Mutating a nanobody against a phosphodiesterase 1A-like protein

This site on calcium/calmodulin-dependent 3',5'-cyclic nucleotide phosphodiesterase 1A-like, from jawed vertebrates, mixes aromatic and aliphatic side chains with charges of both signs. A binder has to cover the nonpolar surface of its helices and loops while finding partners for any polar groups it takes out of water.

The target sequence: MAGLTYPPAALSALKEVDHWSFDVFSFHEATGDHALKFLVYDLLNRYDLINRFRIPVQALVQFVEALESGYSKHRNPYHNLTHAADVTQTAHCLMLHTGLMHWLSELEILAMVFQGYTKNK

The starting nanobody: QVKLEESGGGLVQAGGSLRLSCAASGSESSILRPGWFRQAPGKEREFVADIIIRSDRLYYADSVKGRFTIYRDNYKNTVYLQMNSLKPEDTAVYYCNAAVEMQSQRYWGQGTQVTVSS

This is the structural model for those sequences.
């Protein structure tokens, strides 16, 4: 039951996550430079994928934190992390506003949510 | 074998109401992200409504917002579509679609005909 605790500013920013106007840079600051972690977690919950695939929340958090650490070893981690988060949120908006999500399997939705970080690696 | 069975279709006058039902059989597991789609003659199948239950997210096609309501009965593993203020353009075969807990795939029902006369 316990999950990731959102800073209040991050919760406020996530009210816009379904919209093209979502500000990934402000969200990154609101999360203490953890936009990718909080965004992935939030989207997996919105699509009910944590329950669907019985993802242990601790393992998910550790996995995303390891991915974020990998980005910090690159030349421009602020840019790379915000870009990965931006791609992830854009995929969400595409699925939602085109209606594609209603036609996809849960596995396909999961793949779309994780697409952003694999492209940057 | 998991099977989704739709019922509740029929002939109704414009402005009338129908309630469609979709029941899962062949599994004791819960249905996941249940939804309704429809296909009118000569047209592609289109999305009508679905439920992402844990997040309390209900989605409706723009053409049915305010007129149709999707909901489920947790006891009977059944999803419903209440259709009010029906219009001739709602005439179609309506299909149920869902995944089932503990299984990897999504299933389609056989469909139920809804005909709205003017």
């Amino acid at each position: 039951m316990a999950g990731l605790t959102y800073p209040p500013a991050a919760l406020s920013a996530l009210k816009e996550v379904d919209h093209w106007s979502f500000d990934v840079f402000s969200f990154h600051e609101a999360t203490g430079d953890h936009a990718l972690k909080f965004l992935v977690y939030d989207l997996l919950n919105r699509y009910d994928l944590i329950n669907r695939f019985r993802i242990p929340v601790q393992a998910l958090v550790q996995f995303v934190e390891a991915l974020e650490s990998g980005y910090s070893k690159h030349r421009n981690p602020y840019h790379n992390l915000t870009h990965a988060a931006d791609v992830t949120q854009t995929a969400h908006c595409l699925m939602l506003h085109t209606g594609l999500m209603h036609w996809l399997s849960e596995l396909e939705i999961l793949a779309m949510v994780f697409q952003g970080y694999t492209k940057n690696k | 074998q998991v099977k989704l069975e739709e019922s509740g279709g029929g002939l109704v006058q414009a402005g009338g109401s129908l309630r469609l039902s979709c029941a899962a059989s062949g599994s004791e597991s819960s249905i996941l992200r249940p939804g309704w789609f429809r296909q009118a003659p000569g047209k592609e199948r289109e999305f009508v409504a679905d439920i992402i239950i844990r997040s309390d997210r209900l989605y409706y096609a723009d053409s049915v917002k305010g007129r149709f309501t999707i909901y489920r009965d947790n006891y009977k593993n059944t999803v419903y579509l209440q259709m009010n203020s029906l219009k001739p353009e709602d005439t179609a075969v309506y299909y149920c679609n869902a995944a089932v807990e503990m299984q990897s795939q999504r299933y389609w029902g056989q469909g139920t005909q809804v005909t709205v006369s003017s």

All structures and binding effects described here are computed predictions, and none is an experimental result. Residues are numbered sequentially along each chain, without an antibody numbering scheme. Each mutant is compared with the parent sequence, meaning the best design up to that point.

In the starting model, the binder's framework residues Phe37, Arg45, Phe47 and Trp108 cover target His102 and Trp103. Binder Arg33 in CDR1 and Arg106 in CDR3 form salt bridges with target Glu106, while CDR2 lies along the target from Arg46 to Asn51.

S104E replaces a CDR3 serine that only grazes target Arg52. The mutant comes out ahead in the prediction and becomes the parent sequence. The glutamate makes only marginal contact with target Arg52, Phe53 and Leu107, and the salt bridge from binder Glu101 to target Arg54 drops out of this model. An acid may suit the nearby arginines, but the contacts do not explain the gain.

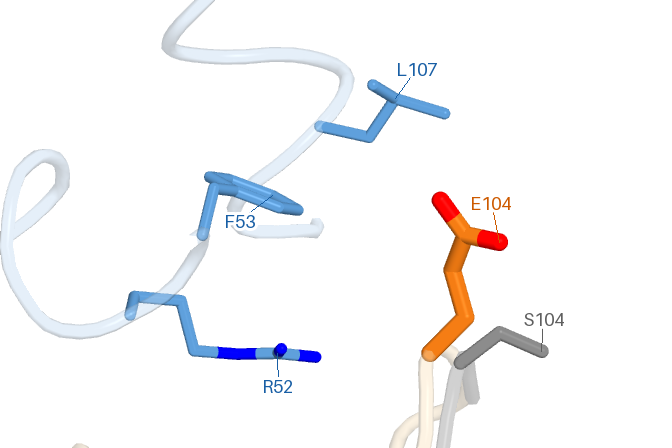
S104E beside target Arg52, Phe53 and Leu107, with the old side chain in gray, the new one in orange and target residues in blue. These views use one predicted model apiece and draw its polar contacts as dashes; the text follows the consensus of the predictions, so the two can differ.

I52N and R106Y together change a CDR2 isoleucine that rests against target Tyr47 and the CDR3 arginine paired with target Glu106. The predicted effect is strongly negative, and the parent sequence stays. The mutant cannot be placed reliably on the target, so its contacts are unknown. Losing either the nonpolar packing or the charge pair could be responsible.

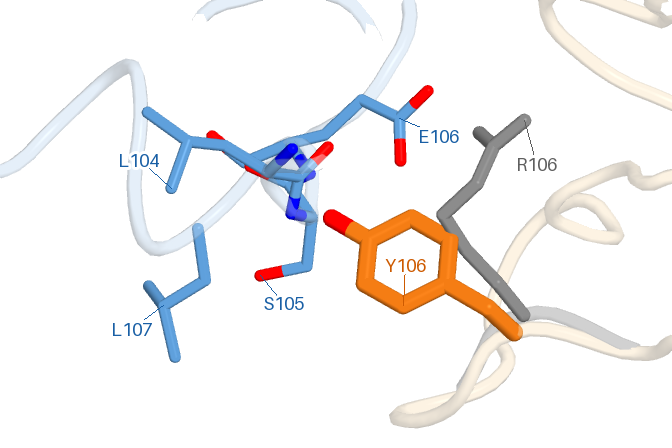
R106Y, with the mutant overlaid on the earlier pose, near target Leu104, Ser105, Glu106 and Leu107.

L32H alters a CDR1 leucine lying against target Arg52. It is expected to enhance affinity and is carried forward. Histidine keeps that contact and hydrogen-bonds to target Asp48. Binder Arg54 also gains a salbridge to Asp48, and binder Arg33 bonds to the backbone of target His102. The ring probably helps by offering both a packing surface and a polar edge, which leucine lacks.

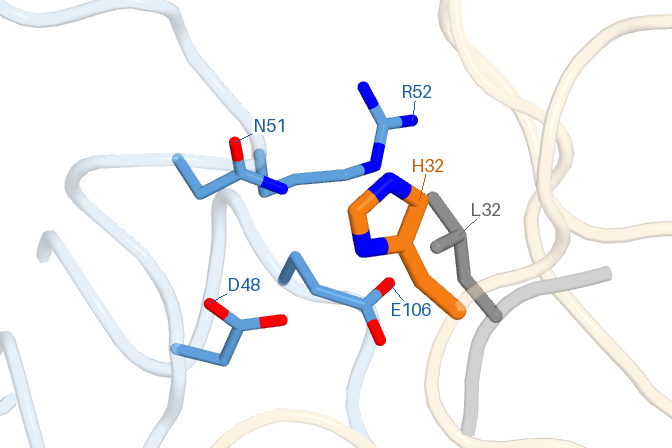
L32H among target Asp48, Asn51, Arg52 and Glu106.

Y59F removes the hydroxyl from a CDR2 tyrosine touching target Leu96, Met101 and His102, while R106Q removes a positive partner of target Glu106. This mutant falls far behind in the prediction and is set aside. Binder Phe59 keeps the same neighbors, but Gln106 finds no stable contact. Binder Arg33 loses its salt bridge to Glu106 and its bond to the His102 backbone, and CDR2 packing rearranges around target Tyr47. Poor compensation of the target's acid is a likely cause, though neither mutation is tested alone.

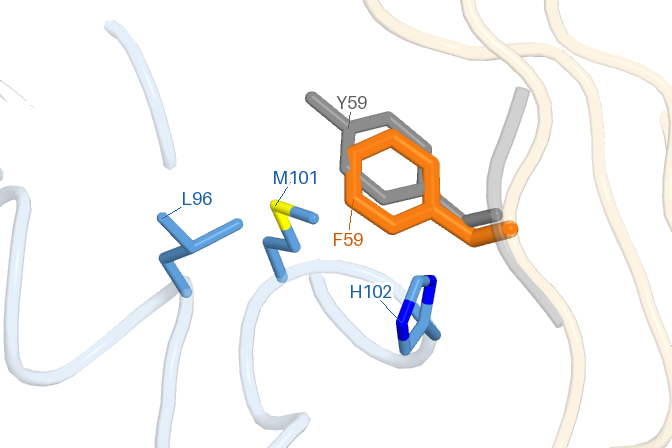
Y59F next to target Leu96, Met101 and His102.

I52Y and R54Q both lie in CDR2, where the isoleucine contacts target Tyr47 and the arginine touches target Asn51 and pairs with Asp48. The combination is predicted to be helpful, and both mutations enter the parent sequence. Binder Tyr52 spans target Tyr47, Asp48 and Met101. The salt bridge is gone, but the backbones of binder Ile53, Gln54 and Ser55 now hydrogen-bond to Asp48, as does the serine hydroxyl. The larger ring may seat the loop so that it can cradle the carboxylate, although the gain can only be assigned to the pair.

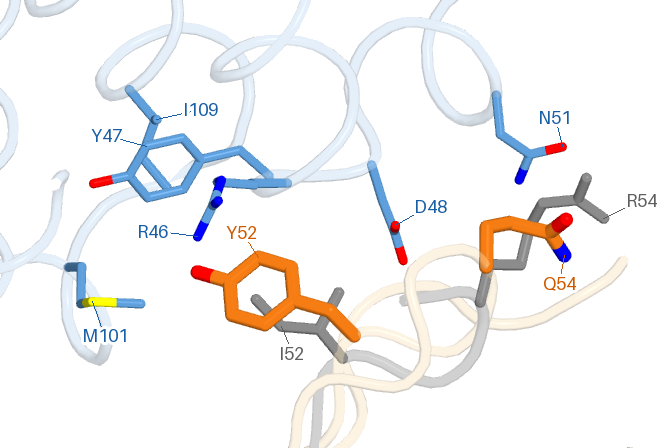
I52Y and R54Q with target Arg46, Tyr47, Asp48, Asn51 and Met101.

Y52N and S55D replace that tyrosine and the serine, which bonds to both target Asp48 and the backbone of target Arg46. They are expected to reduce affinity sharply and are not kept. Binder Asn52 bonds to the Arg46 backbone but gives up the ring's packing, and Asp55 has no lasting contact. The backbone bonds from binder Ile53 and Gln54 to Asp48 also vanish. Lost bulk and repulsion between the aspartates are both plausible causes.

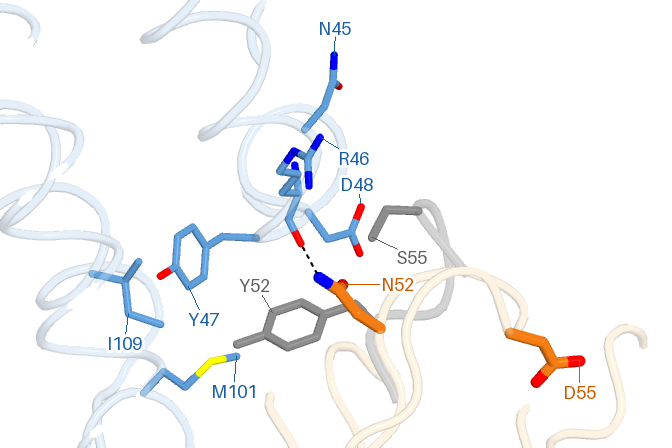
Y52N and S55D near target Arg46, Tyr47, Asp48 and Met101.

Y52F and Q54S remove the hydroxyl of the same tyrosine and shorten the glutamine lying against target Asp48 and Asn51. The prediction is essentially level, so the parent sequence stands. Phenylalanine reaches the same target residues as tyrosine, while serine keeps the backbone bond to Asp48 and adds a hydrogen bond to Asn51. Unless the mutations offset each other, the useful parts appear to be the ring at binder position 52 and the main chain at 54.

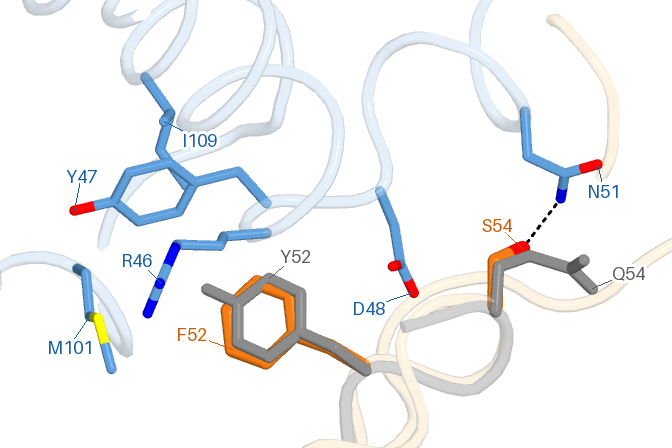
Y52F and Q54S beside target Tyr47, Asp48, Asn51 and Met101.

Q103M changes a CDR3 glutamine whose backbone bonds to target Arg52. It is predicted to be harmless but brings no advantage, and glutamine stays. Methionine makes the same bond, presumably because a main-chain contact asks little of the side chain.

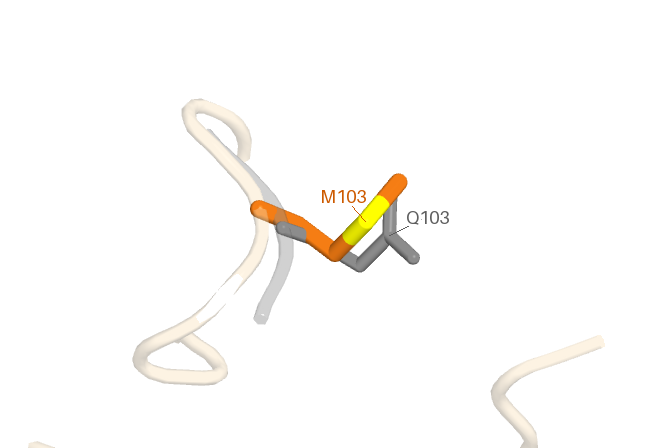
Q103M, with no target residue near enough to be drawn.

D50N neutralizes a CDR2 aspartate that sits against target His102 and hydrogen-bonds to it. Expected affinity hardly moves, and the mutation is not adopted. Asparagine retains the hydrogen bond, although the packing and the bond from binder Arg33 to the His102 backbone are lost. A neutral polar group seems sufficient here.

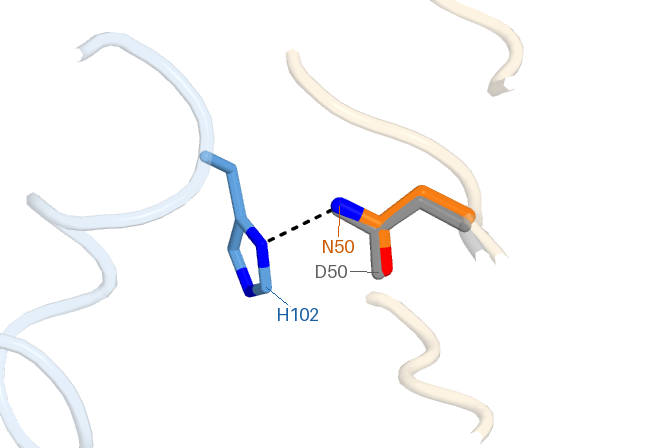
D50N beside target His102.

D50P changes the same aspartate, together with V100I at a CDR3 valine that only brushes target Arg52. The pair is predicted to be very harmful and is discarded. The binder shifts on the target, with Pro50 against target Met101 and His102 and Ile100 making no consistent contact. Some new contacts form, but binder Arg45 leaves target Trp103 and binder Tyr52 leaves target Tyr47. Proline cannot supply the side-chain hydrogen bond and may distort its strand, though the isoleucine could also contribute.

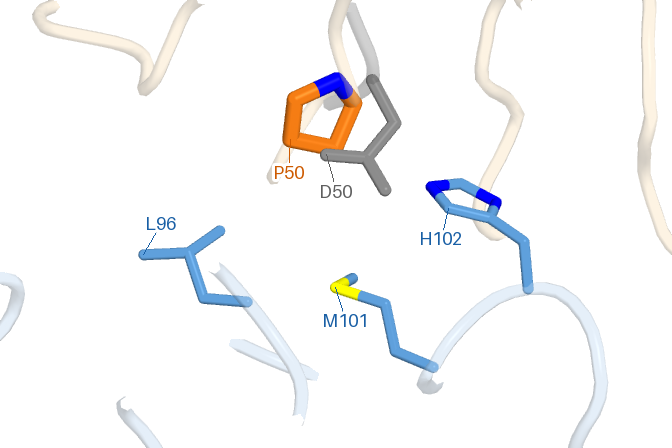
D50P, with the old binder overlaid on the new pose, near target Leu96, Met101 and His102.

E101R reverses the charge of a CDR3 glutamate that, in the current parent model, again forms a salt bridge with target Arg54. The predicted effect is neutral, leaving the parent sequence unchanged. The new arginine instead bonds through its backbone to target Arg52. Either the salt bridge is worth little or the new bond makes up for it.

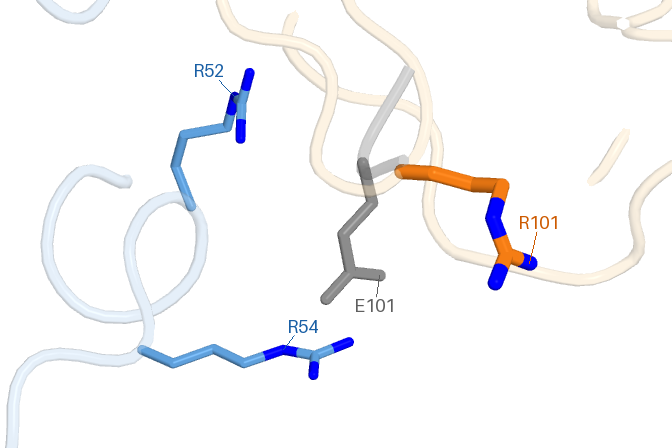
E101R with target Arg52 and Arg54.

A99D replaces a CDR3 alanine at the fringe of target Arg52 and Glu106. The mutation is expected to hurt binding, and alanine is retained. The aspartate presses against Glu106, which loses its salt bridges to binder Arg33 and Arg106. Arg33 also lets go of the target His102 backbone. The added acid probably repels the glutamate and competes for its arginine partners.

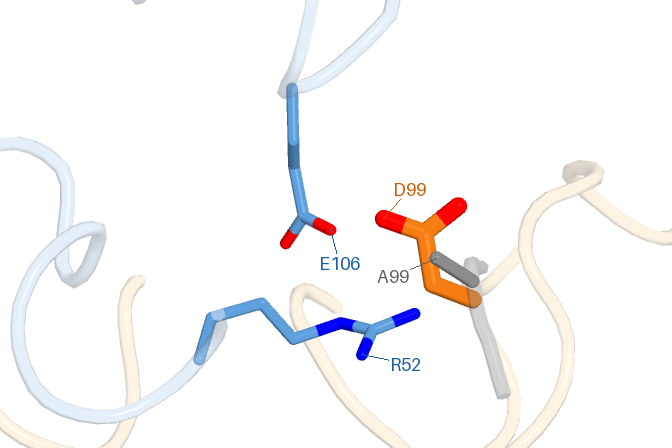
A99D near target Arg52 and Glu106.

E104Y exchanges the glutamate introduced earlier, which lightly touches target Arg52. The mutant comes out about even in the prediction and is not taken forward. Tyrosine only skims target Arg52 and Ser105. Negative charge is therefore unlikely to be the whole reason that glutamate improves on serine here.

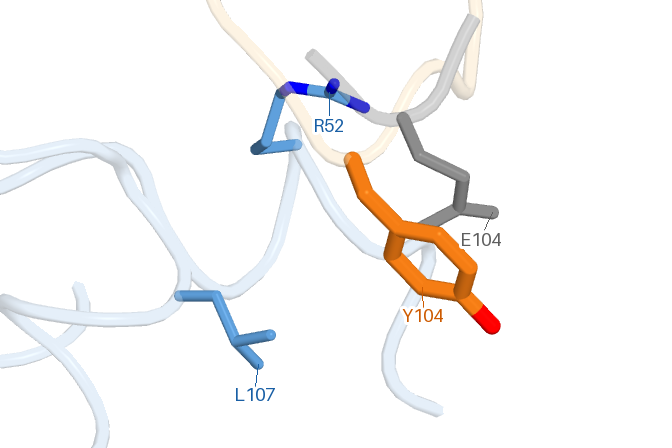
E104Y beside target Arg52 and Leu107.

Y52G removes the CDR2 side chain that covers target Tyr47, Asp48 and Met101. Predicted affinity drops steeply, so tyrosine stays. Glycine holds no stable contact, binder Ser55 loses its packing against target Arg46 and its backbone bond to Asp48, and binder Arg33 loses its bond to target His102. This single mutation isolates position 52 and suggests that its side chain supports the neighboring loop as well as touching the target.

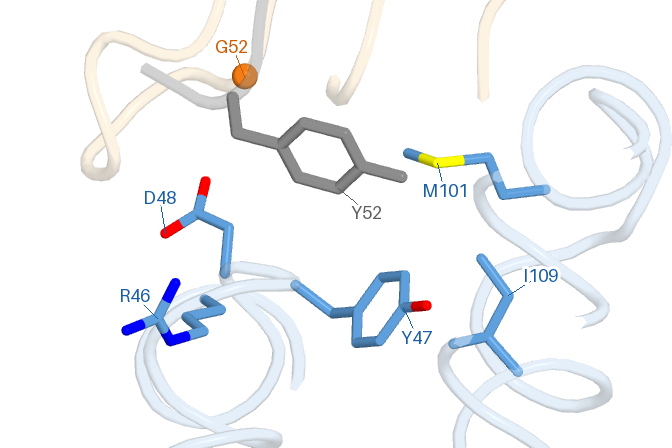
Y52G among target Arg46, Tyr47, Asp48, Met101 and Ile109.

R106H changes the CDR3 arginine that lies against target Ser105 and pairs with Glu106. It is expected neither to help nor to hurt, and arginine is kept. Histidine contacts Glu106 and hydrogen-bonds to it. A salt bridge from this position thus seems dispensable if the residue still engages the acid, which glutamine fails to do in the earlier double mutant.

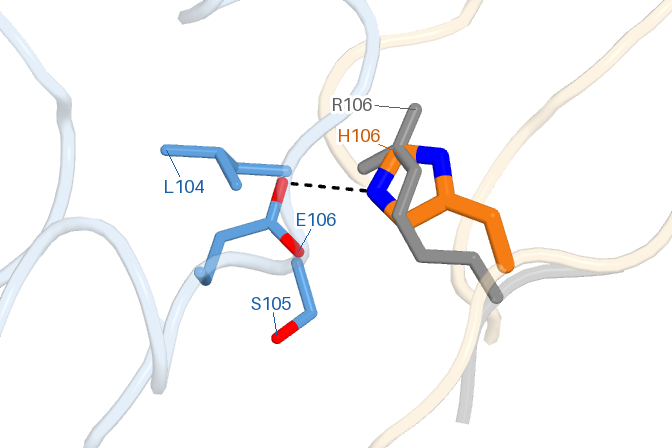
R106H next to target Leu104, Ser105 and Glu106.

R57Q neutralizes a CDR2 arginine resting against the like-charged target Arg46. The prediction shows no clear change, and the parent sequence is retained. Glutamine bonds to the Arg46 backbone. The original repulsion may be mild, perhaps screened by water or balanced by packing.

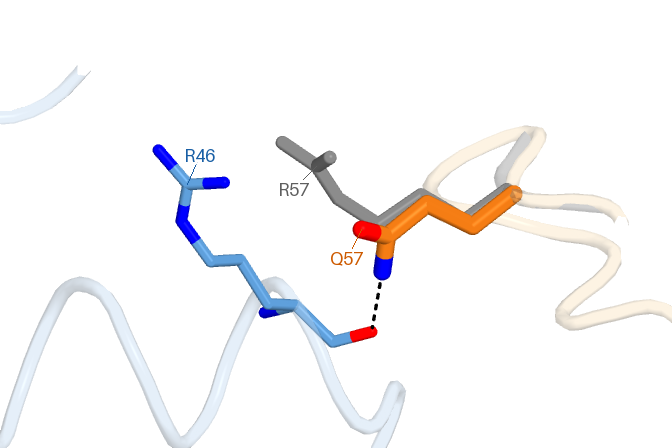
R57Q beside target Arg46.

The best design carries L32H, I52Y, R54Q and S104E. It comes out far ahead of the starting nanobody in the prediction, and its interface is modelled with confidence.

Its sequence: QVKLEESGGGLVQAGGSLRLSCAASGSESSIHRPGWFRQAPGKEREFVADIYIQSDRLYYADSVKGRFTIYRDNYKNTVYLQMNSLKPEDTAVYYCNAAVEMQEQRYWGQGTQVTVSS

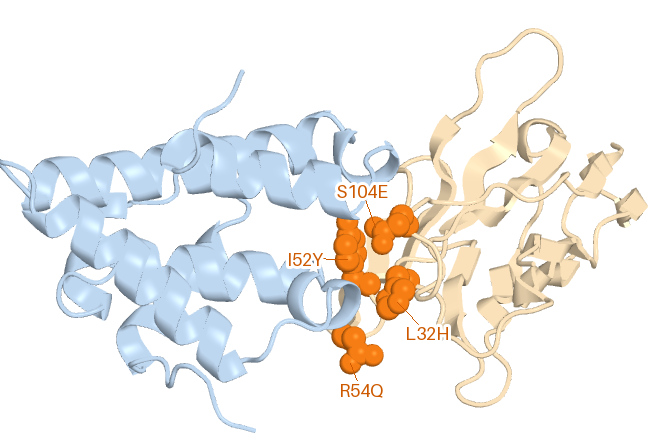
The whole final complex, with the target in pale blue, the binder in pale orange and the side chains that differ from the start as orange spheres.

The predictions favor an aromatic ring at binder position 52, tyrosine or apparently phenylalanine, laid across target Tyr47, Asp48 and Met101. Beside it, the backbone of binder residues 53 to 55 and the Ser55 hydroxyl hold Asp48. Target Glu106 is well served by binder Arg33, which also bonds to the target backbone, together with arginine or histidine at binder position 106. Around target His102 and Trp103, the favored designs keep the binder's framework contacts, Tyr59 and a small hydrogen-bonding residue at position 50.

Elsewhere on the binder, histidine is preferred to leucine at 32, and glutamate or tyrosine to serine at 104, while positions 57, 101 and 103 tolerate the replacements tried. The predictions argue against a small side chain at 52 and an acid at 99, next to target Glu106. On the weaker evidence of double mutants, they also disfavor an acid at 55, proline at 50 and a residue at 106 that fails to engage the target's glutamate.